Mutating a minibinder against Stage III sporulation protein D

The target is Stage III sporulation protein D from an Acholeplasmataceae bacterium.

Target sequence: MDYDIRLRVLKAAEIFLSDKSTVRGVAKQVDCSKSTVHKDLTERLPLLNQNLFLEVRNLLEYNKSIRHIRGGEATRRKFIRERQEKAE

Starting binder sequence: DDDEEERERILKNSRAILRLEIQILSAIRKIRSAKKSSSPGSREEMKRLIKELAKLLKEFREKHPGNPEELKELEEMFKAAKQ

Computed backbone of the complex, before any changes:
């Protein structure tokens, strides 16, 4: 894998995980298309670091599971908080 | 549980490797850009970057000894960038 592509993939993963972001948010930040970032995180990242890929995959699935929830960010945070309190 | 603690440890180690590799690759990219530039400041920056990169590679070797193939690849990129 070319080192420029490798650097791009790792930076996208760091931003995605550190900010708990979205593919769109990462794409805007690294100035790449959403499809490029998605491919970097789902197809290229596993070739570089499988453990990081598993974390990225979990966050992608989480983001997908909540994207249909109305009310945006406030509702999302309330939903997460209620699950954490119930588990305790 | 016990699996959660181990997963957290694996995650912390993976994040440390990620950050260090990003630093190494970023330094290599900057050295390549400095070599293409003819400005006087670019030569001094390249010298600083080469010293920084050598230090980062030593840190990678010491902190992540389980990654010899990755280290070899990074060292080859460093050698190519210096030429």
């Amino acid at each position: 894998m070319d080192y420029d592509i490798r650097l791009r993939v790792l930076k996208a993963a760091e931003i995605f995980l550190s900010d708990k972001s979205t593919v769109r948010g990462v794409a805007k930040q690294v100035d790449c298309s959403k499809s490029t970032v998605h491919k970097d995180l789902t197809e290229r990242l596993p070739l570089l670091n499988q453990n990081l890929f598993l974390e990225v995959r979990n966050l992608l699935e989480y983001n997908k599971s909540i994207r249909h929830i109305r009310g945006g960010e406030a509702t999302r945070r309330k939903f997460i908080r209620e699950r954490q309190e119930k588990a305790e | 549980d016990d699996d959660e603690e181990e997963r957290e440890r694996i995650l912390k180690n993976s994040r440390a490797i990620l950050r260090l590799e990003i630093q190494i690759l970023s330094a290599i990219r900057k050295i390549r850009s400095a070599k293409k530039s003819s400005s006087p400041g670019s030569r001094e920056e390249m010298k600083r970057l080469i010293k920084e990169l050598a230090k980062l590679l030593k840190e990678f070797r010491e902190k992540h000894p389980g990654n010899p193939e990755e280290l070899k690849e990074l060292e080859e990129m460093f050698k190519a960038a210096k030429q």

Nothing here has been measured in a laboratory: all structures and effects on binding are computed predictions.

The first design carries R15L, R19K and L25F in the binder's first helix, and is predicted to bind about as well as the starting design. Position 15 trades a salt bridge with target E55 for packing against target L17, while position 19 loses a marginal contact with target E14. F25 keeps the leucine's contacts with target R6 and L7 and also reaches target L10, which binder E21 stops touching. Gains and losses may cancel, and the starting design stays.

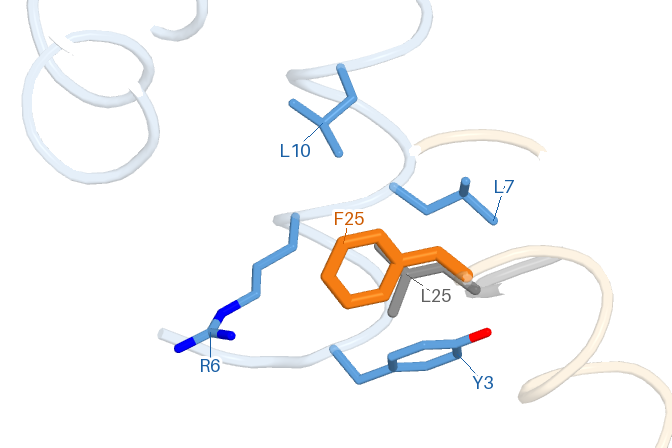
L25F near target Y3, R6, L7 and L10, with the old side chain gray, the new one orange and target residues blue. These views use one predicted model apiece and draw its polar contacts as dashes; only those that persist from model to model count as bonds in the text.

With R15H, L18M and I22F in the first helix, the binder is expected to fall far short of the best design so far. Besides the salt bridge from R15, these mutations replace two hydrophobic contacts: L18 lies against target L10, E14 and L52, and I22 against target L10, K11 and E14. The variant cannot be placed reliably on the target, so crowding by the longer or bulkier side chains is only an inference. All three are dropped.

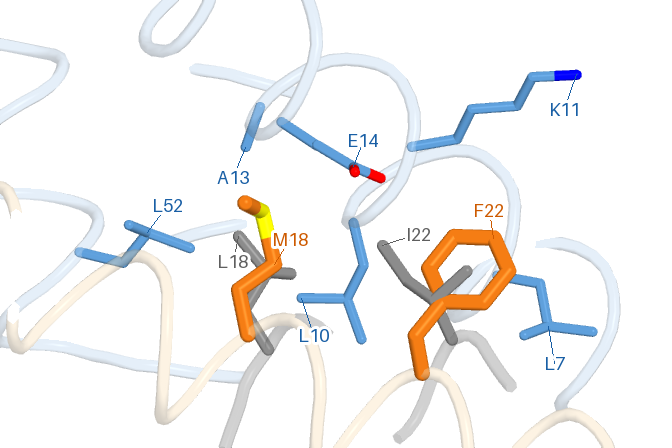
L18M and I22F beside target L10, K11, E14 and L52.

E69Q, in the binder's third helix, brings essentially no change in predicted affinity. Neither glutamate nor glutamine keeps hold of the target here, which probably explains why removing the charge matters so little. The mutation is not kept.

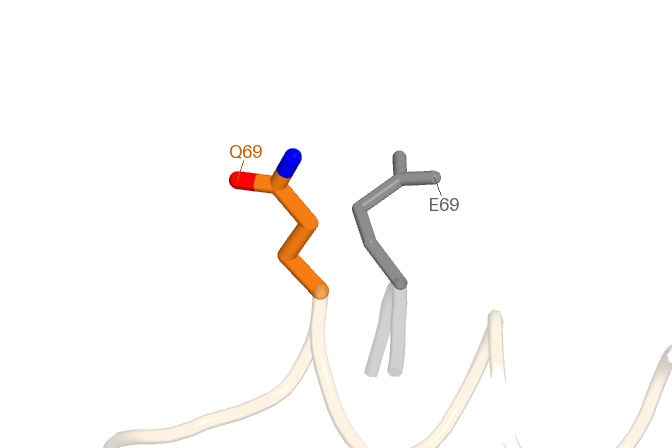
E69Q, with no target residue near enough to draw.

Carrying E21A, I22A and S26A in the first helix, the binder is severely impaired in modelled binding relative to the best design so far. Binder E21 normally pairs with target R6 and rests against target L10, I22 packs beside it, and S26 only grazes target L7 and K11. No dependable complex emerges. Alanine plausibly removes too much charge pairing and packing, though the individual costs cannot be separated, and the design is discarded.

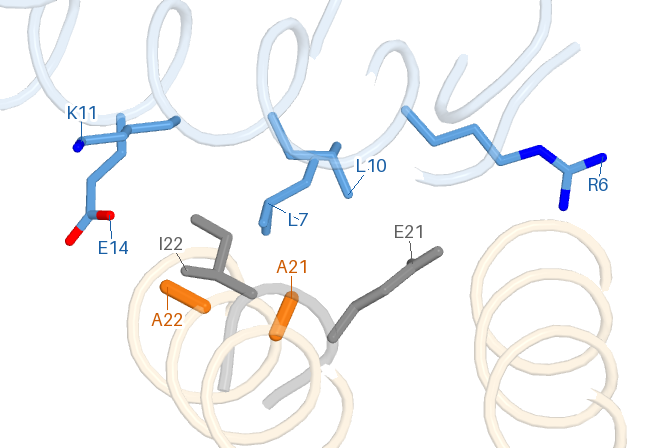
I22A and E21A near target R6, L7, L10, K11 and E14.

Compared with the best design so far, the variant with L18F alone is predicted to be the weaker binder. Leucine fits among target L10, E14 and L52, whereas phenylalanine leaves the binder's placement uncertain. This part of the target may have too little room for a rigid aromatic ring, and leucine stays.

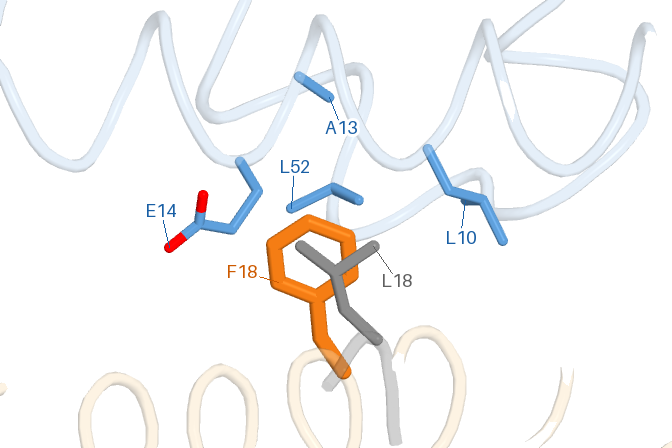
L18F among target L10, A13, E14 and L52.

With I10T, R29I and R32W along the first helix, the binder is predicted to track the best design so far closely. I29 removes a positive charge from beside the positive target K11 and lies against target Y3 and L7. W32 touches target Y3, as the arginine does. Toward the other end, position 10 lets go of target N51 and binder S14 loses target L52, perhaps offsetting any benefit. None of these mutations is carried forward.

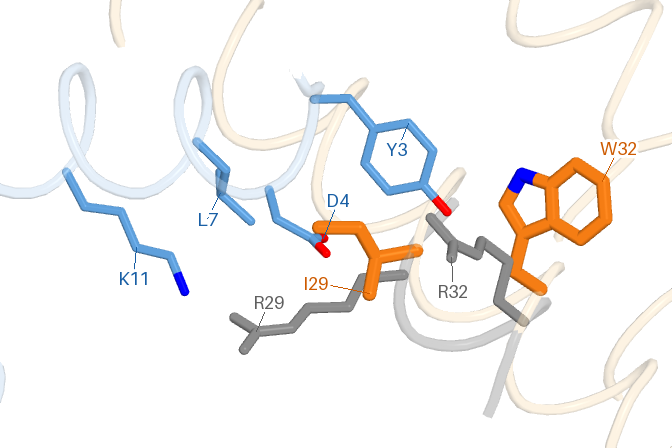
R29I and R32W near target Y3, D4, L7 and K11.

I28A, in the first helix, gives a gain in computed affinity. Isoleucine leans on target Y3, while alanine makes no lasting contact, and binder R32 also leaves that tyrosine. These losses do not explain the gain, although a smaller side chain might let the ring settle more comfortably. This becomes the best design so far.

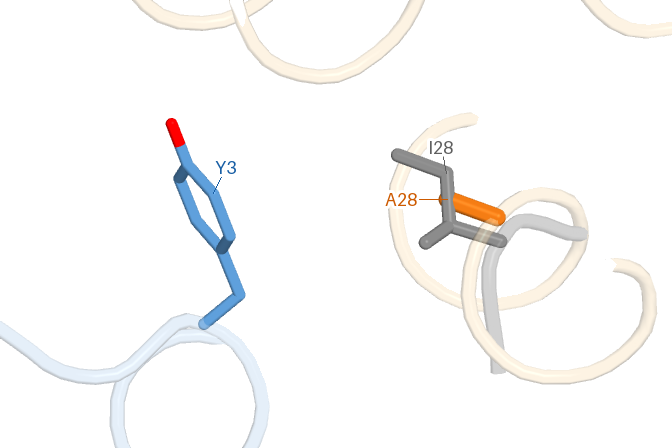
I28A beside target Y3.

Adding L18R and I22V in the first helix greatly impairs predicted binding. The original residues share the surface around target L10 and E14, and the variant has no trustworthy placement there. Arginine brings a long, charged side chain to a largely hydrophobic spot, and valine offers less packing surface than isoleucine. Either could be costly, and neither is kept.

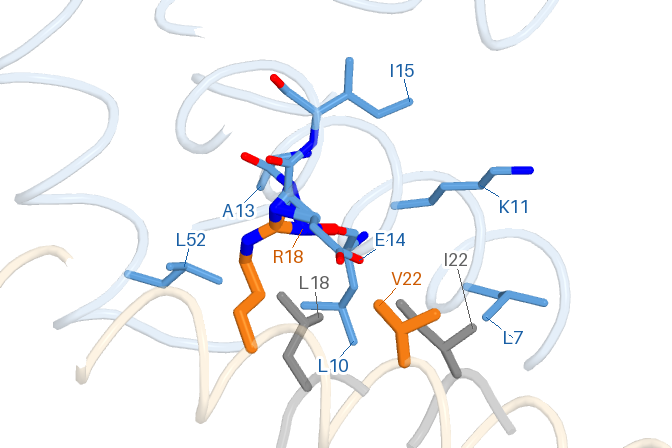
L18R and I22V near target L10, K11, E14 and L52.

Against the best design so far, the L11K variant is predicted to be the stronger binder. Binder L11, early in the first helix, rests against target E55, and the lysine only brushes it. A positive, water-friendly side chain may suit this acidic neighbor better than leucine, although no salt bridge appears. L11K joins I28A.

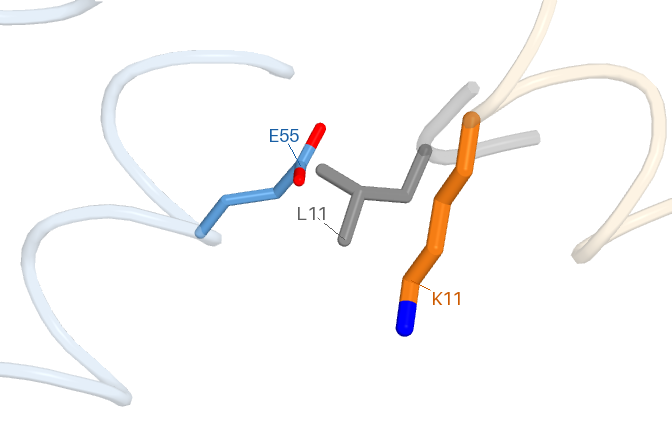
L11K beside target E55.

With I22Y, L25I and R32K in the first helix, the binder is expected to underperform the best design so far by a wide margin. In that design, I22 meets target L10, K11 and E14, L25 covers target Y3, R6 and L7, and R32 now forms a salt bridge with target D4. The variant yields no reliable complex. Tyrosine may be too bulky, but isoleucine's branching or lysine's shorter reach could also matter. All three are set aside.

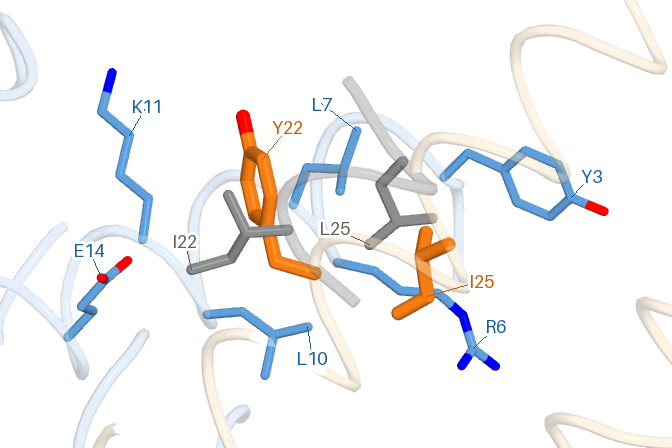
L25I and I22Y facing target Y3, R6, L7, L10, K11 and E14.

The first-helix combination R15F, R19K and E21F produces a large loss in predicted affinity. Beforehand, binder R15, R19 and E21 form salt bridges with target E55, E14 and R6, respectively; afterward, the binding arrangement is unclear. Phenylalanine cannot replace a charged partner. Since the first design tolerates R19K and a hydrophobic residue at 15, E21F is a reasonable suspect, though it is not tested alone. The design is dropped.

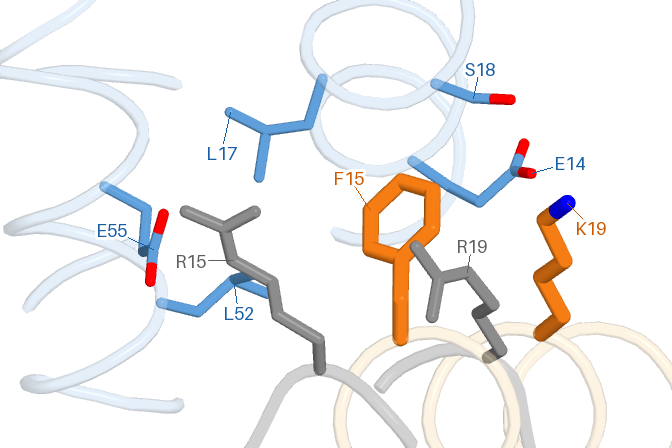
R15F and R19K near target E14, L17, S18, L52 and E55.

Carrying K12R and L18V in the first helix, the binder improves on the best design so far in modelled binding. Position 12 stays clear of the target either way. V18 keeps target L52 but gives up target L10 and E14. Meanwhile, binder R15 gains a salt bridge with target E14 and a hydrogen bond to target S18, and binder R19 settles against that same glutamate. The smaller valine may make room for these arginines, but the mutations arrive together and share the credit. Both are kept.

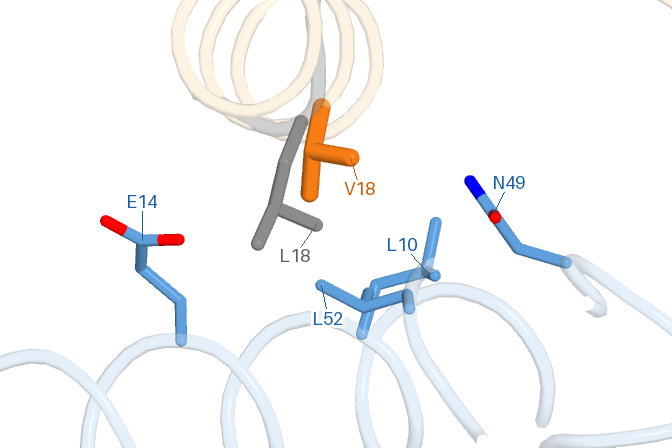
L18V near target L10, E14, N49 and L52.

The R32H variant, changed late in the first helix, is predicted to be a weaker binder than the best design so far. Arginine forms a salt bridge with target D4, whereas histidine holds no steady contact. Being shorter and mostly uncharged, it seems unable to serve as the aspartate's partner, so arginine stays.

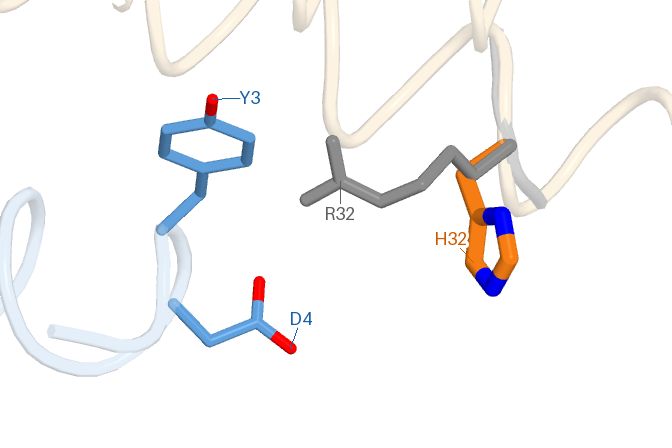
R32H near target Y3 and D4.

When R32H is paired with M77F in the third helix, the binder is predicted to trail the best design so far by a long way. The bridge to target D4 again disappears. H32 and F77 both touch target Y3, as M77 does before mutation, but binder E73 loses its backbone hydrogen bond with that tyrosine. The drop exceeds that of R32H alone, suggesting that a rigid ring at 77 fits here less well than flexible methionine. Neither mutation is kept.

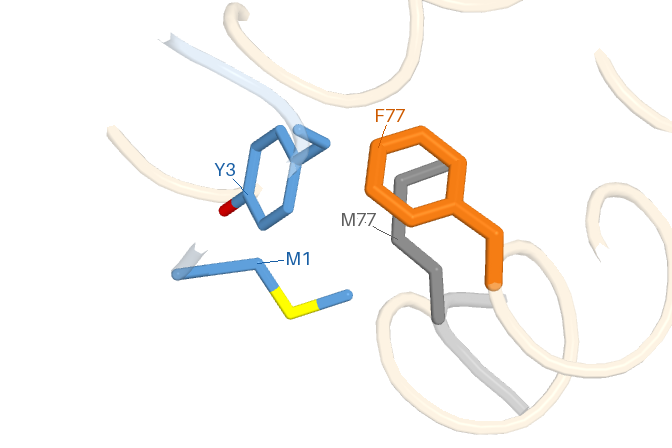
M77F beside target M1 and Y3.

R29M, in the first helix, gives a loss in computed affinity. Arginine only skims target D4 and L7, while methionine presses against target Y3 and D4. A nonpolar side chain may be a poor neighbor for the aspartate; the isoleucine tolerated earlier, among other mutations, lies against target Y3 and L7 instead. The best design so far is unchanged.

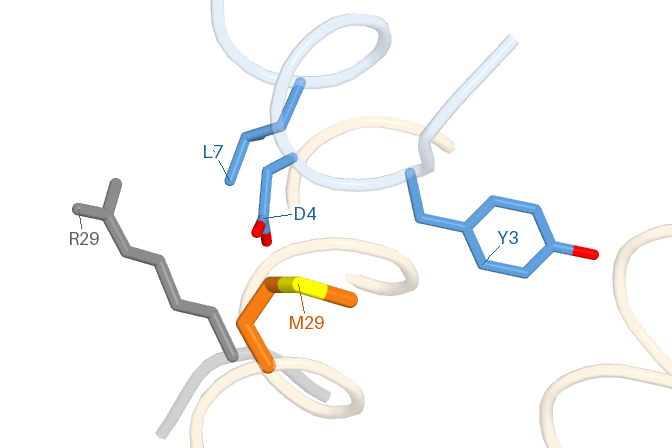
R29M near target Y3, D4 and L7.

Carrying R15K, R19Q and L25K in the first helix, the binder is heavily impaired in predicted binding. In the best design so far, both arginines pair with target E14, R15 also engages target L17 and S18, and L25 covers target Y3, R6 and L7. The variant cannot be positioned with confidence. Weakening the polar network and putting a charge into hydrophobic packing are both plausible causes, and all three mutations are discarded.

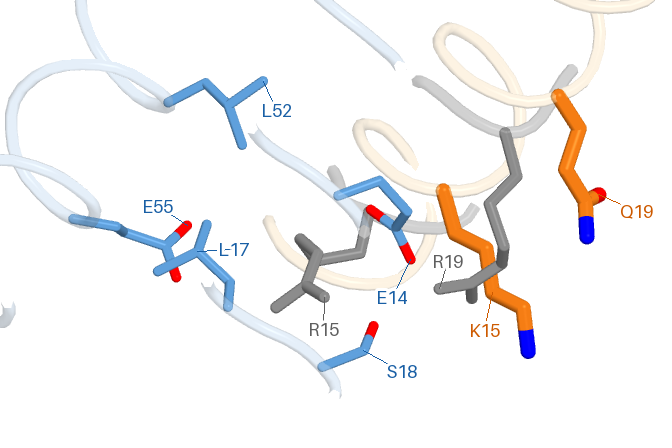
R15K and R19Q laid onto the earlier design's pose, near target E14, L17, S18, L52 and E55.

A variant with S14N and R29Q in the first helix and E70V in the third is predicted to bind more strongly than the best design so far. Q29 replaces arginine's glancing contacts with a hydrogen bond to target D4 and packing against target L7. N14 lightly touches target N51, where serine has no lasting contact, and position 70 only skims target R6 before and after. Glutamine offers the clearest explanation, since it suits both a polar and a nonpolar neighbor, but its effect is not isolated. All three are kept.

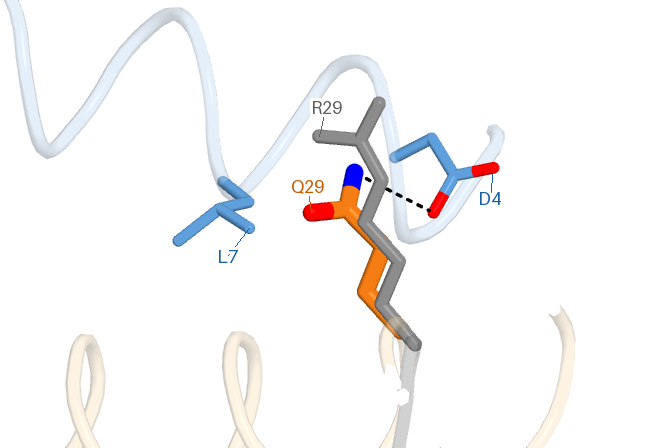
R29Q beside target D4 and L7.

The overall best design therefore combines L11K, K12R, S14N, L18V, I28A, R29Q and E70V. It is predicted to bind far better than the starting design, and its interface is modelled with confidence.

Final binder sequence: DDDEEERERIKRNNRAIVRLEIQILSAAQKIRSAKKSSSPGSREEMKRLIKELAKLLKEFREKHPGNPEVLKELEEMFKAAKQ

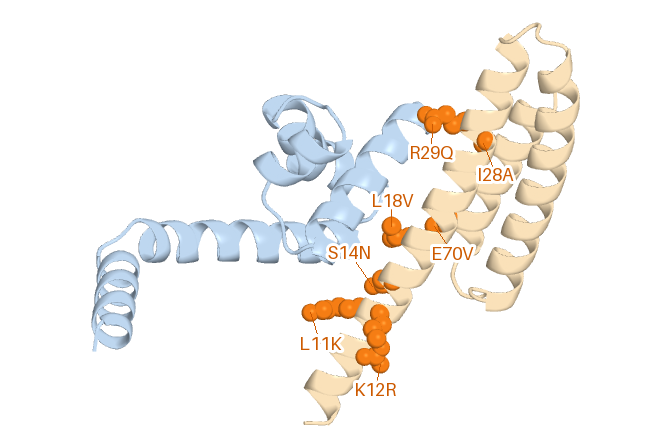
The whole final complex, with the target pale blue, the binder pale orange and the side chains that differ from the start as orange spheres.

Against this target, the predictions favor a compact aliphatic center on the binder's first helix: V18 against target L52, I22 against target L10, K11 and E14, and L25 against target Y3, R6 and L7. They disfavor an aromatic ring at 18. Every design that replaces I22 fares far worse, though always with other mutations present. Position 25 accepts phenylalanine in one combination, while isoleucine and lysine appear only in designs that do poorly.

Around that center, the predictions favor matched polar partners: arginines at 15 and 19 for target E14, with R15 also reaching target S18 and E55, glutamates at 21 and 73 for target R6, and glutamine at 29 and arginine at 32 for target D4. Lysine is preferred to leucine at binder position 11, beside target E55. Near target Y3, they favor a small residue at 28 and flexible methionine at 77. The changes to avoid are those that crowd the center, put a charge into it, or take away the polar partners of target D4.